Nanobody mutations at a proline-rich site on a VOC family protein

A loop proline, flanked by a leucine and an aspartate, is the landmark of this site on a VOC family protein from Alphaproteobacteria. More prolines and an arginine lie on neighbouring loops. The binder is a 120-residue nanobody.

Target sequence: MTPALVPELSVTDWRATQSVLHTLGFTTKYERPDEGFAYLTREGADLMIDQIGTGRDFDSNLTPPLGRGLNLQIRVTDAQSLYAAAQSANLPIPLPLEDKWYRTPAGQEGNRQFIAALPDGYLLRFYQDLGTKP

Starting nanobody: QVQLQESGGGLVQAGGSLRLSCAASGSNSRYMMWGWYRQAPGKQRELVAAILLFNVTLYANSVKGRFTISRDNAANTVYLQMNSLKPEDTAVYYCNVDDLKEVFIWKTYWGQGTQVTVSS

Predicted structure:
Amino acid sequence: MTPALVPELSVTDWRATQSVLHTLGFTTKYERPDEGFAYLTREGADLMIDQIGTGRDFDSNLTPPLGRGLNLQIRVTDAQSLYAAAQSANLPIPLPLEDKWYRTPAGQEGNRQFIAALPDGYLLRFYQDLGTKP
Amino acid sequence: QVQLQESGGGLVQAGGSLRLSCAASGSNSRYMMWGWYRQAPGKQRELVAAILLFNVTLYANSVKGRFTISRDNAANTVYLQMNSLKPEDTAVYYCNVDDLKEVFIWKTYWGQGTQVTVSS
């Protein structure tokens, strides 16, 4: 089932970004290499990446870091295992694995989470739902 | 607070080479992106080269094959090796750094610039 929201990320090197996403457990569902495009999926989370301006020079509109002000939150079933894989591959991890508990009207809810960065600076927050406590 | 110091500019004959350096102080971040920009008189500042996360490198079409960006993480320094220089490369060259200070915020810092003059 295709998700209701599928982000499309403009990237400076789509093969490098694709490789990082593969290391983070995404698989390529399909690609269009002549357009520098890939559609990737992981546990029901889908992303598209596309090469900035095939034949286009850099300009002031799309200068890295990209994704300023954006953080993509991605649910996973096992944040600890993914974090270990990211560490083994020496990926940039601006936020190390943590358990974050936040208050709700019924008590607290918890996320086990970390943030990895893509080559252009897009930030991916992977989280595992820890459930609730009082 | 990141402070940037460029060096290596100067006057050189067409066809010559220069190596620019930019040293950063005041930060030990592992997650910095580095850029070299240039601005010729009467023109807008343009990106020349960048080194992103995962050592992904970018080059303006006008310098591709002639310039090489590299970094030394231990020295917290980025370099721009400029070969086969042309009069059109004459400009003030600026380094910049984008440093991830908080989870959601990239902070941009600029050097003061170093003049490169290529004579015919």
């Amino acid at each position: 089932m295709t998700p209701a929201l599928v982000p499309e990320l403009s990237v400076t090197d789509w093969r490098a970004t694709q490789s990082v996403l593969h290391t983070l457990g995404f698989t390529t569902k399909y690609e269009r290499p002549d357009e520098g495009f890939a559609y990737l999926t992981r546990e029901g989370a889908d992303l598209m990446i596309d090469q900035i301006g095939t034949g286009r020079d850099f300009d002031s509109n799309l200068t890295p870091p990209l994704g300023r002000g954006l953080n993509l939150q991605i649910r996973v079933t096992d944040a600890q295992s993914l974090y270990a894989a990211a560490q083994s591959a020496n990926l940039p991890i601006p936020l190390p694995l943590e358990d974050k508990w936040y208050r709700t009207p019924a008590g607290q809810e918890g996320n086990r989470q970390f943030i990895a960065a893509l080559p252009d600076g897009y930030l991916l927050r992977f989280y595992q739902d820890l459930g609730t406590k009082p | 607070q990141v402070q940037l110091q460029e060096s290596g500019g100067g006057l050189v004959q067409a066809g010559g080479s220069l190596r620019l350096s930019c040293a950063a102080s005041g930060s030990n971040s592992r997650y910095m992106m580095w850029g070299w920009y240039r601005q010729a008189p009467g023109k807008q500042r343009e990106l020349v080269a960048a080194i992103l996360l995962f050592n992904v490198t970018l080059y303006a079409n006008s310098v591709k094959g002639r310039f090489t960006i590299s970094r030394d993480n231990a020295a917290n320094t980025v370099y721009l090796q400029m070969n086969s220089l042309k009069p059109e490369d004459t400009a003030v060259y600026y380094c910049n750094v984008d440093d991830l200070k908080e989870v959601f915020i990239w902070k941009t810092y600029w050097g003061q610039g170093t003049q490169v003059t290529v004579s015919s």

All structures and binding outcomes here are computed, and none has been checked by experiment. Numbering runs sequentially along each chain rather than following an antibody scheme.

At the start, the binder's CDR2 gathers around that proline, target P119. CDR1 spans target P65, D120 and the P92 to P94 loop, while CDR3 reaches target R68, L95 and I115. Each trial mutates the incumbent, the best design so far, and is compared with it.

In trial 1, Y31L/L53I/V56I in the binder is expected to leave affinity intact. In CDR1, L31 still touches target P92 and P94 but loses the tyrosine's packing and backbone hydrogen bond with target I93. In CDR2, I53 stays against target P92 and P119 without the former backbone hydrogen bond to P119, and I56 covers P119 as valine did. Preserved nonpolar packing may explain the tolerance. The starting design remains the incumbent.

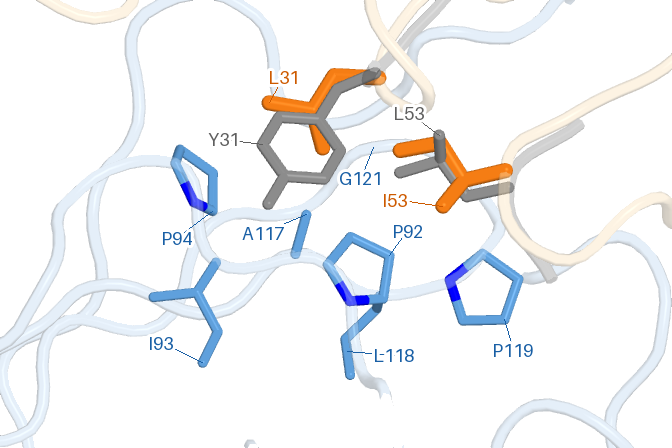
Binder mutations L53I and Y31L near target P92, I93, P94 and P119, with old side chains gray, new ones orange and target residues blue. Each close-up shows one of several predicted models, with close polar atoms joined by dashes; the description keeps to bonds found in a majority of the models.

Trial 2 makes V103I in CDR3, and predicted affinity is retained. Valine touches target L95 and I115, whereas isoleucine touches only L95. The extra carbon appears to offer no advantage, and the mutation is not kept.

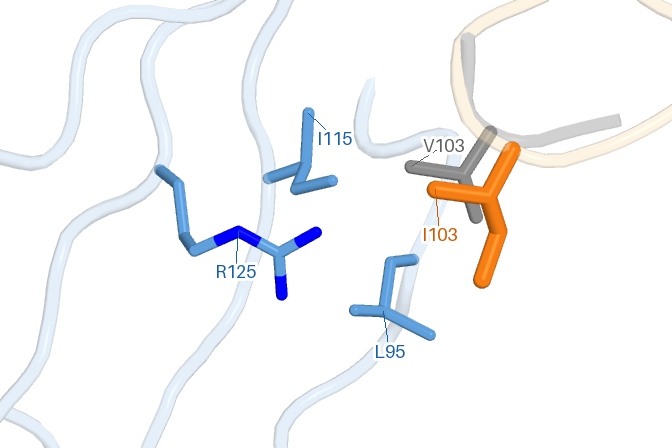
Binder V103I beside target L95, I115 and R125.

In trial 3, L52E/L58H/D98E is expected to weaken binding greatly. The complex cannot be modelled reliably, so only the old contacts are known. Both CDR2 leucines lie against target T12 and P64, with L52 also meeting target D120 and L58 meeting target F58. In CDR3, D98 forms a salt bridge with target R68. A glutamate beside D120 could be repelled, and polar groups may suit the leucines' surroundings poorly, but no single mutation can be blamed. The set is discarded.

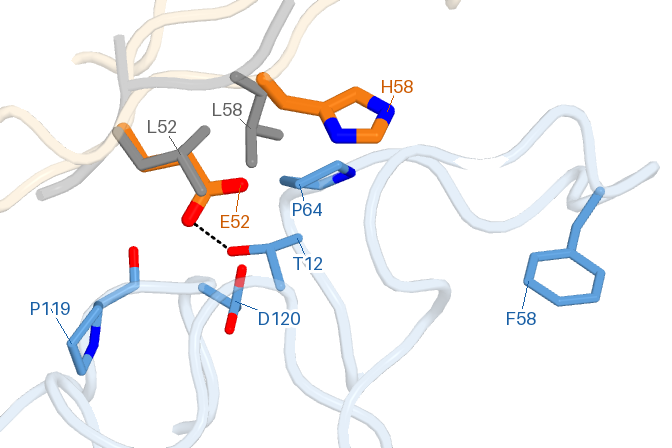
Binder L52E and L58H with target T12, F58, P64 and D120.

The M33A variant of trial 4 is predicted to show weaker binding than the incumbent. The CDR1 methionine rests on target P65 and D120, while alanine only grazes P65. Shortening the side chain probably leaves this space underfilled, and a new hydrogen bond from binder T108 to target R68 does not make up the loss. Methionine stays.

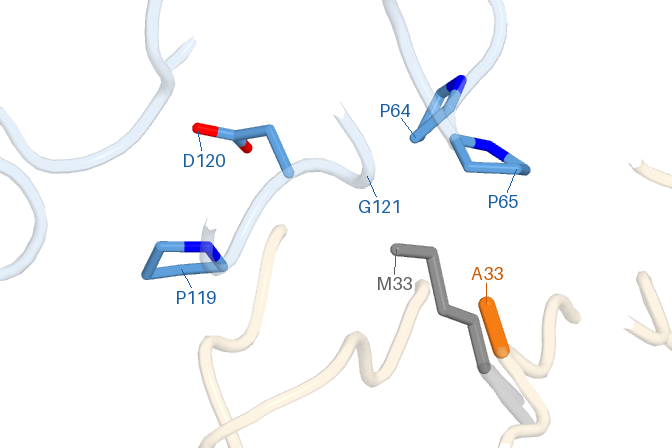
Binder M33A near target P64, P65 and D120.

In trial 5, T108I is predicted to make the nanobody a poorer binder. This CDR3 threonine hardly reaches target R68, whereas isoleucine lies against it. The added contact does not explain the decline, although a nonpolar group may be an unsuitable neighbour for the charged arginine. T108 is retained.

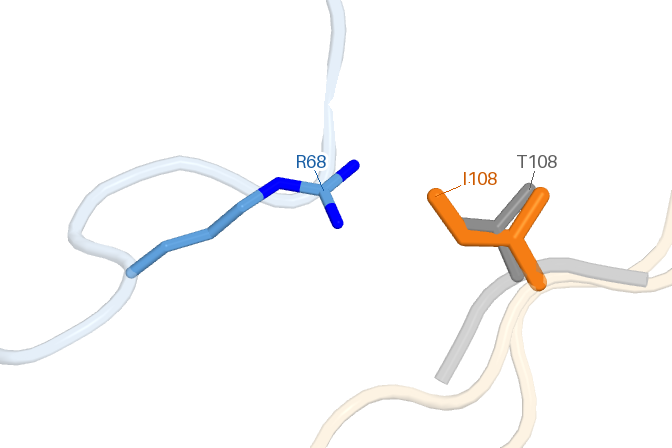
Binder T108I next to target R68.

In trial 6, M33R is expected to lower affinity sharply. No dependable complex emerges, even though target D120 might seem a natural partner for arginine. Methionine also covers the ring of target P65, so the position probably needs nonpolar filling that a bulky, charged group cannot supply. The incumbent is unchanged.

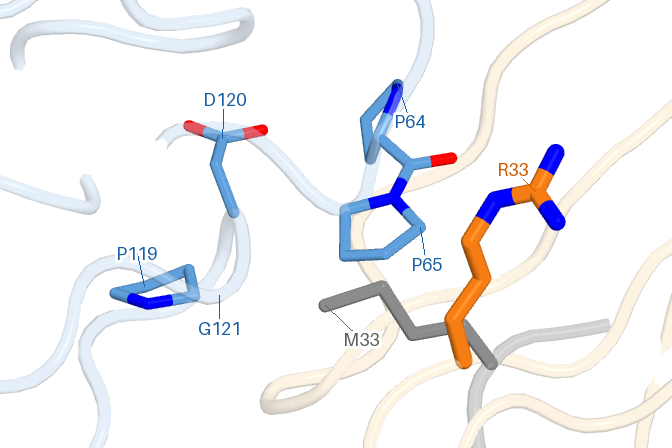
Binder M33R with target P65, P119 and D120.

Trial 7 makes D98E alone, and predicted affinity improves. Like aspartate, glutamate touches target P65 and forms a salt bridge with target R68. Its extra methylene may allow better geometry for the pair, though the contacts themselves do not show why it wins. Elsewhere, binder W106 loses its hydrogen bond to the backbone of target G121. D98E joins the incumbent, and its result points to L52E, L58H or both as the likely trouble in trial 3.

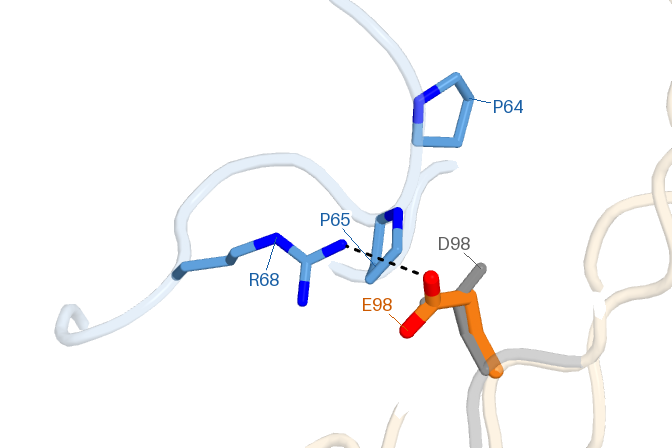
Binder D98E with target P64, P65 and R68.

In trial 8, L53K is expected to weaken binding severely. Leucine sits against target P92 and P119, with its backbone hydrogen-bonded to that of P119, but the lysine variant yields no trustworthy model. Since isoleucine was tolerated in trial 1, the likely problem is a charge placed between proline rings. L53 stays.

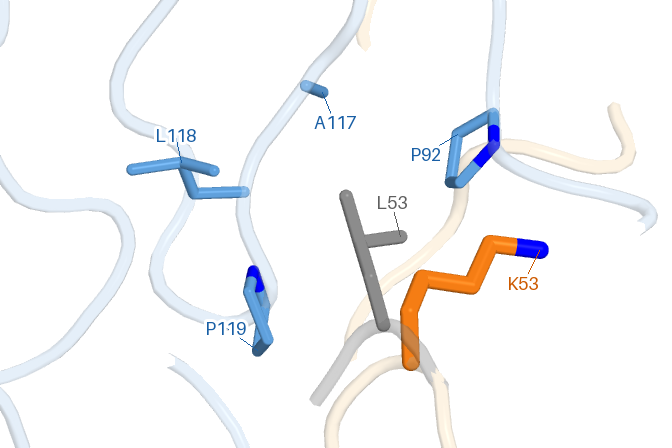
Binder L53K near target P92, A117, L118 and P119.

The F54Y variant of trial 9 is predicted to show stronger binding than the incumbent. This CDR2 ring occupies a hydrophobic pocket formed by target V20, L91, P92, L118 and P119. Tyrosine keeps all that packing and adds a hydrogen bond to the backbone of target A117. A hydroxyl that finds a polar partner within the pocket plausibly accounts for the gain. F54Y is carried forward with D98E.

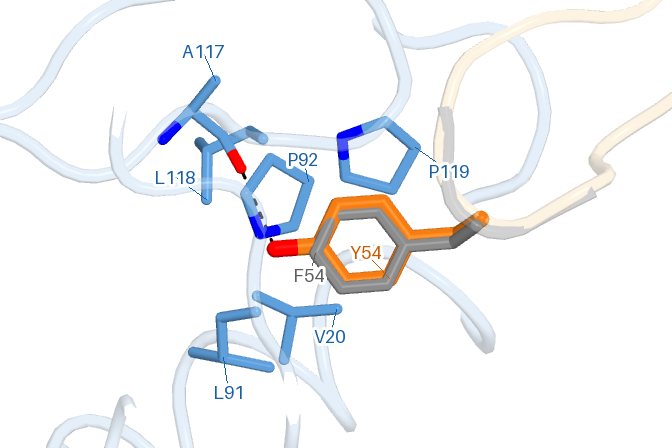
Binder F54Y among target V20, L91, P92, A117, L118 and P119.

In trial 10, R30I/M33A/T57K is predicted to make the nanobody a much poorer binder. Position 30 in CDR1 and position 57 in CDR2 have no persistent target contact before or after. A33 gives up the methionine's packing on target P64, P65 and D120, and binder Y31 loses target P94. M33A is a likely contributor given trial 4, but the other mutations may matter too. None is kept.

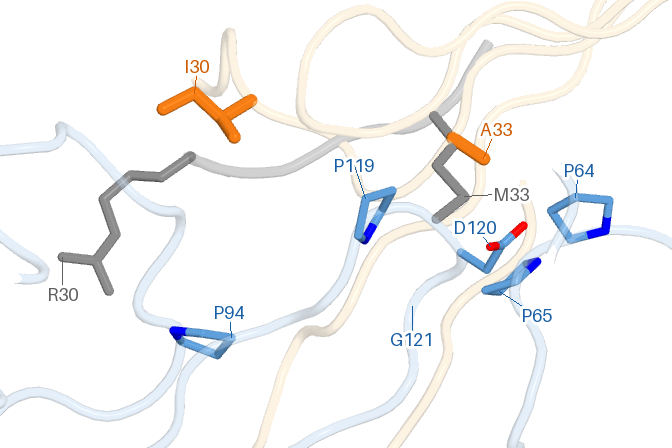
Binder M33A and R30I near target P64, P65, P94 and D120.

In trial 11, M33A alone is expected to lower affinity, though less than the preceding combination. Alanine only brushes target P64, and binder Y31 loses its contacts with target P92 and I93, including the hydrogen bond. Methionine thus appears to support neighbouring CDR1 contacts as well as its own, and it is retained. The larger drop in trial 10 suggests an added cost from R30I, T57K or both in that setting.

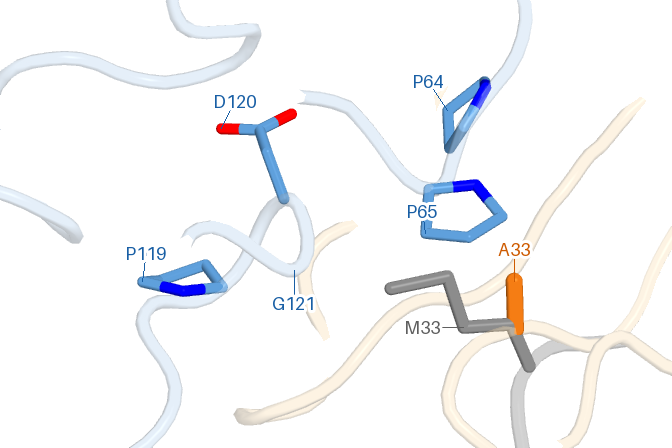
Binder M33A beside target P64, P65, P119 and D120.

Trial 12 makes N28T/T57K/L58Y, and predicted affinity improves. Position 28 in CDR1 and position 57 remain without lasting target contacts. L58 touches target T12 and P64 in the incumbent, whereas Y58 touches only T12. These contacts do not explain the gain, and no mutation can be credited individually. All three enter the incumbent.

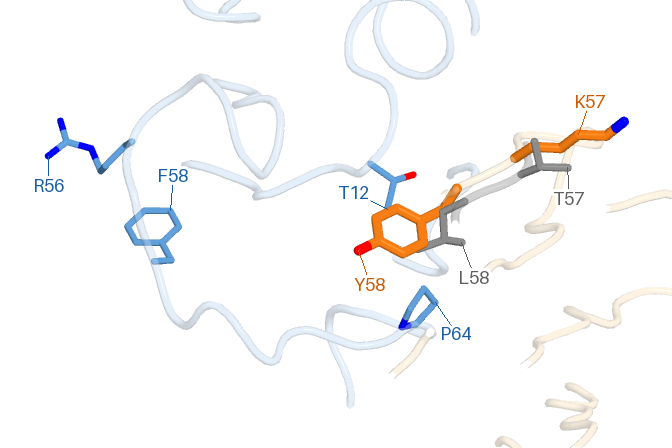
Binder L58Y and T57K with target T12, R56, F58 and P64.

In trial 13, F104I is expected to leave binding about as it is. The CDR3 phenylalanine lies on target N71, I115 and L123, while isoleucine keeps only L123. The broad reach of the ring therefore seems dispensable, but with no gain the incumbent keeps F104.

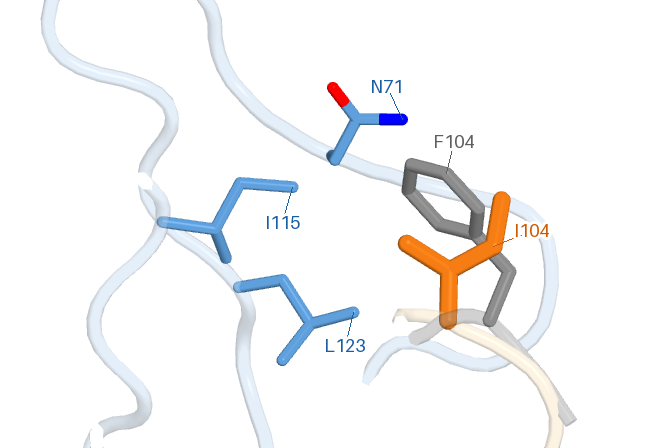
Binder F104I against target N71, I115 and L123.

The L53Y/Y54I/L100T variant of trial 14 is predicted to show weaker binding than the incumbent. Y53 preserves the leucine's interactions and adds packing on target A117. I54 keeps target V20 and P119 but loses L91, P92, L118 and the hydrogen bond to A117. In CDR3, T100 scarcely reaches target P94, which leucine covered. The underfilled pocket at position 54 is a plausible cause, though the effects are not separated. The set is dropped.

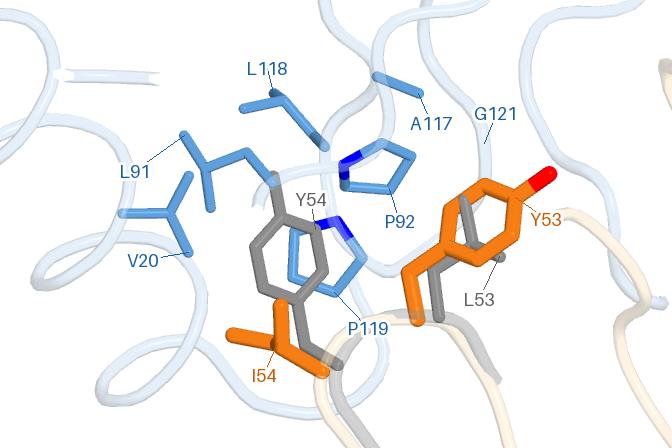
Binder Y54I and L53Y with target V20, L91, P92, A117, L118 and P119.

In trial 15, Y31F is predicted to leave binding essentially unchanged. Tyrosine lies along target P92, I93 and P94 and hydrogen-bonds to the I93 backbone, whereas phenylalanine holds no stable contact. Binder R30 now touches target P92 and hydrogen-bonds to target N90, which may compensate. Y31 stays.

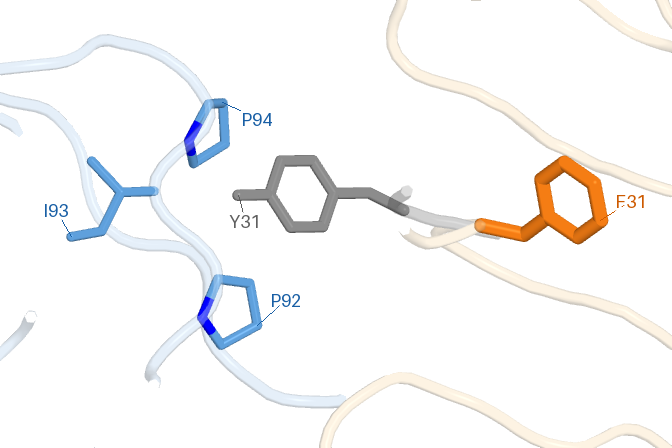
Binder Y31F near target P92, I93 and P94.

The best design overall is the incumbent from trial 12, carrying N28T/F54Y/T57K/L58Y/D98E. It is predicted to bind far better than the starting nanobody, and its interface is modelled with confidence.

Final nanobody: QVQLQESGGGLVQAGGSLRLSCAASGSTSRYMMWGWYRQAPGKQRELVAAILLYNVKYYANSVKGRFTISRDNAANTVYLQMNSLKPEDTAVYYCNVEDLKEVFIWKTYWGQGTQVTVSS

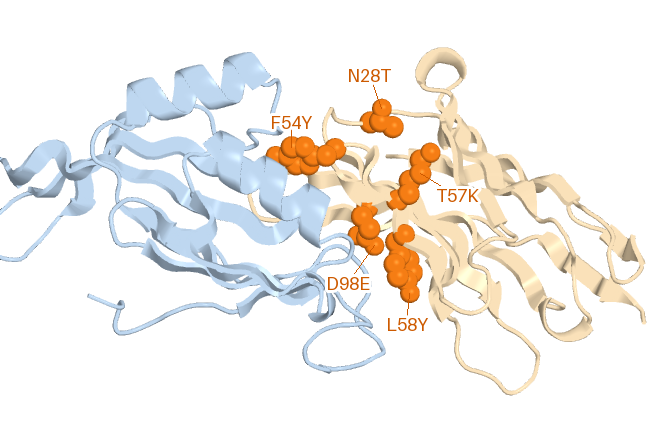
The final complex, with the target pale blue, the binder pale orange and side chains that differ from the start as orange spheres.

The predictions favor a binder that covers the target's prolines with uncharged side chains and places polar groups where they have partners. Binder position 54 is best served by tyrosine, filling the hydrophobic pocket and reaching the target A117 backbone. Position 33 favors methionine over target P64, P65 and D120, and position 98 favors glutamate opposite target R68. Leucines suit positions 52 and 53 around target P119, although the evidence for 52 comes only from a combined mutation. Tyrosine 58 is supported only together with T28 and K57. Positions 31, 56, 103 and 104 accept the nonpolar replacements tried without predicted benefit. The predictions argue against alanine or arginine at 33, lysine at 53 and isoleucine at 108, and, less directly, against polar replacements for the leucines at 52 and 58 made together or a smaller side chain at 54.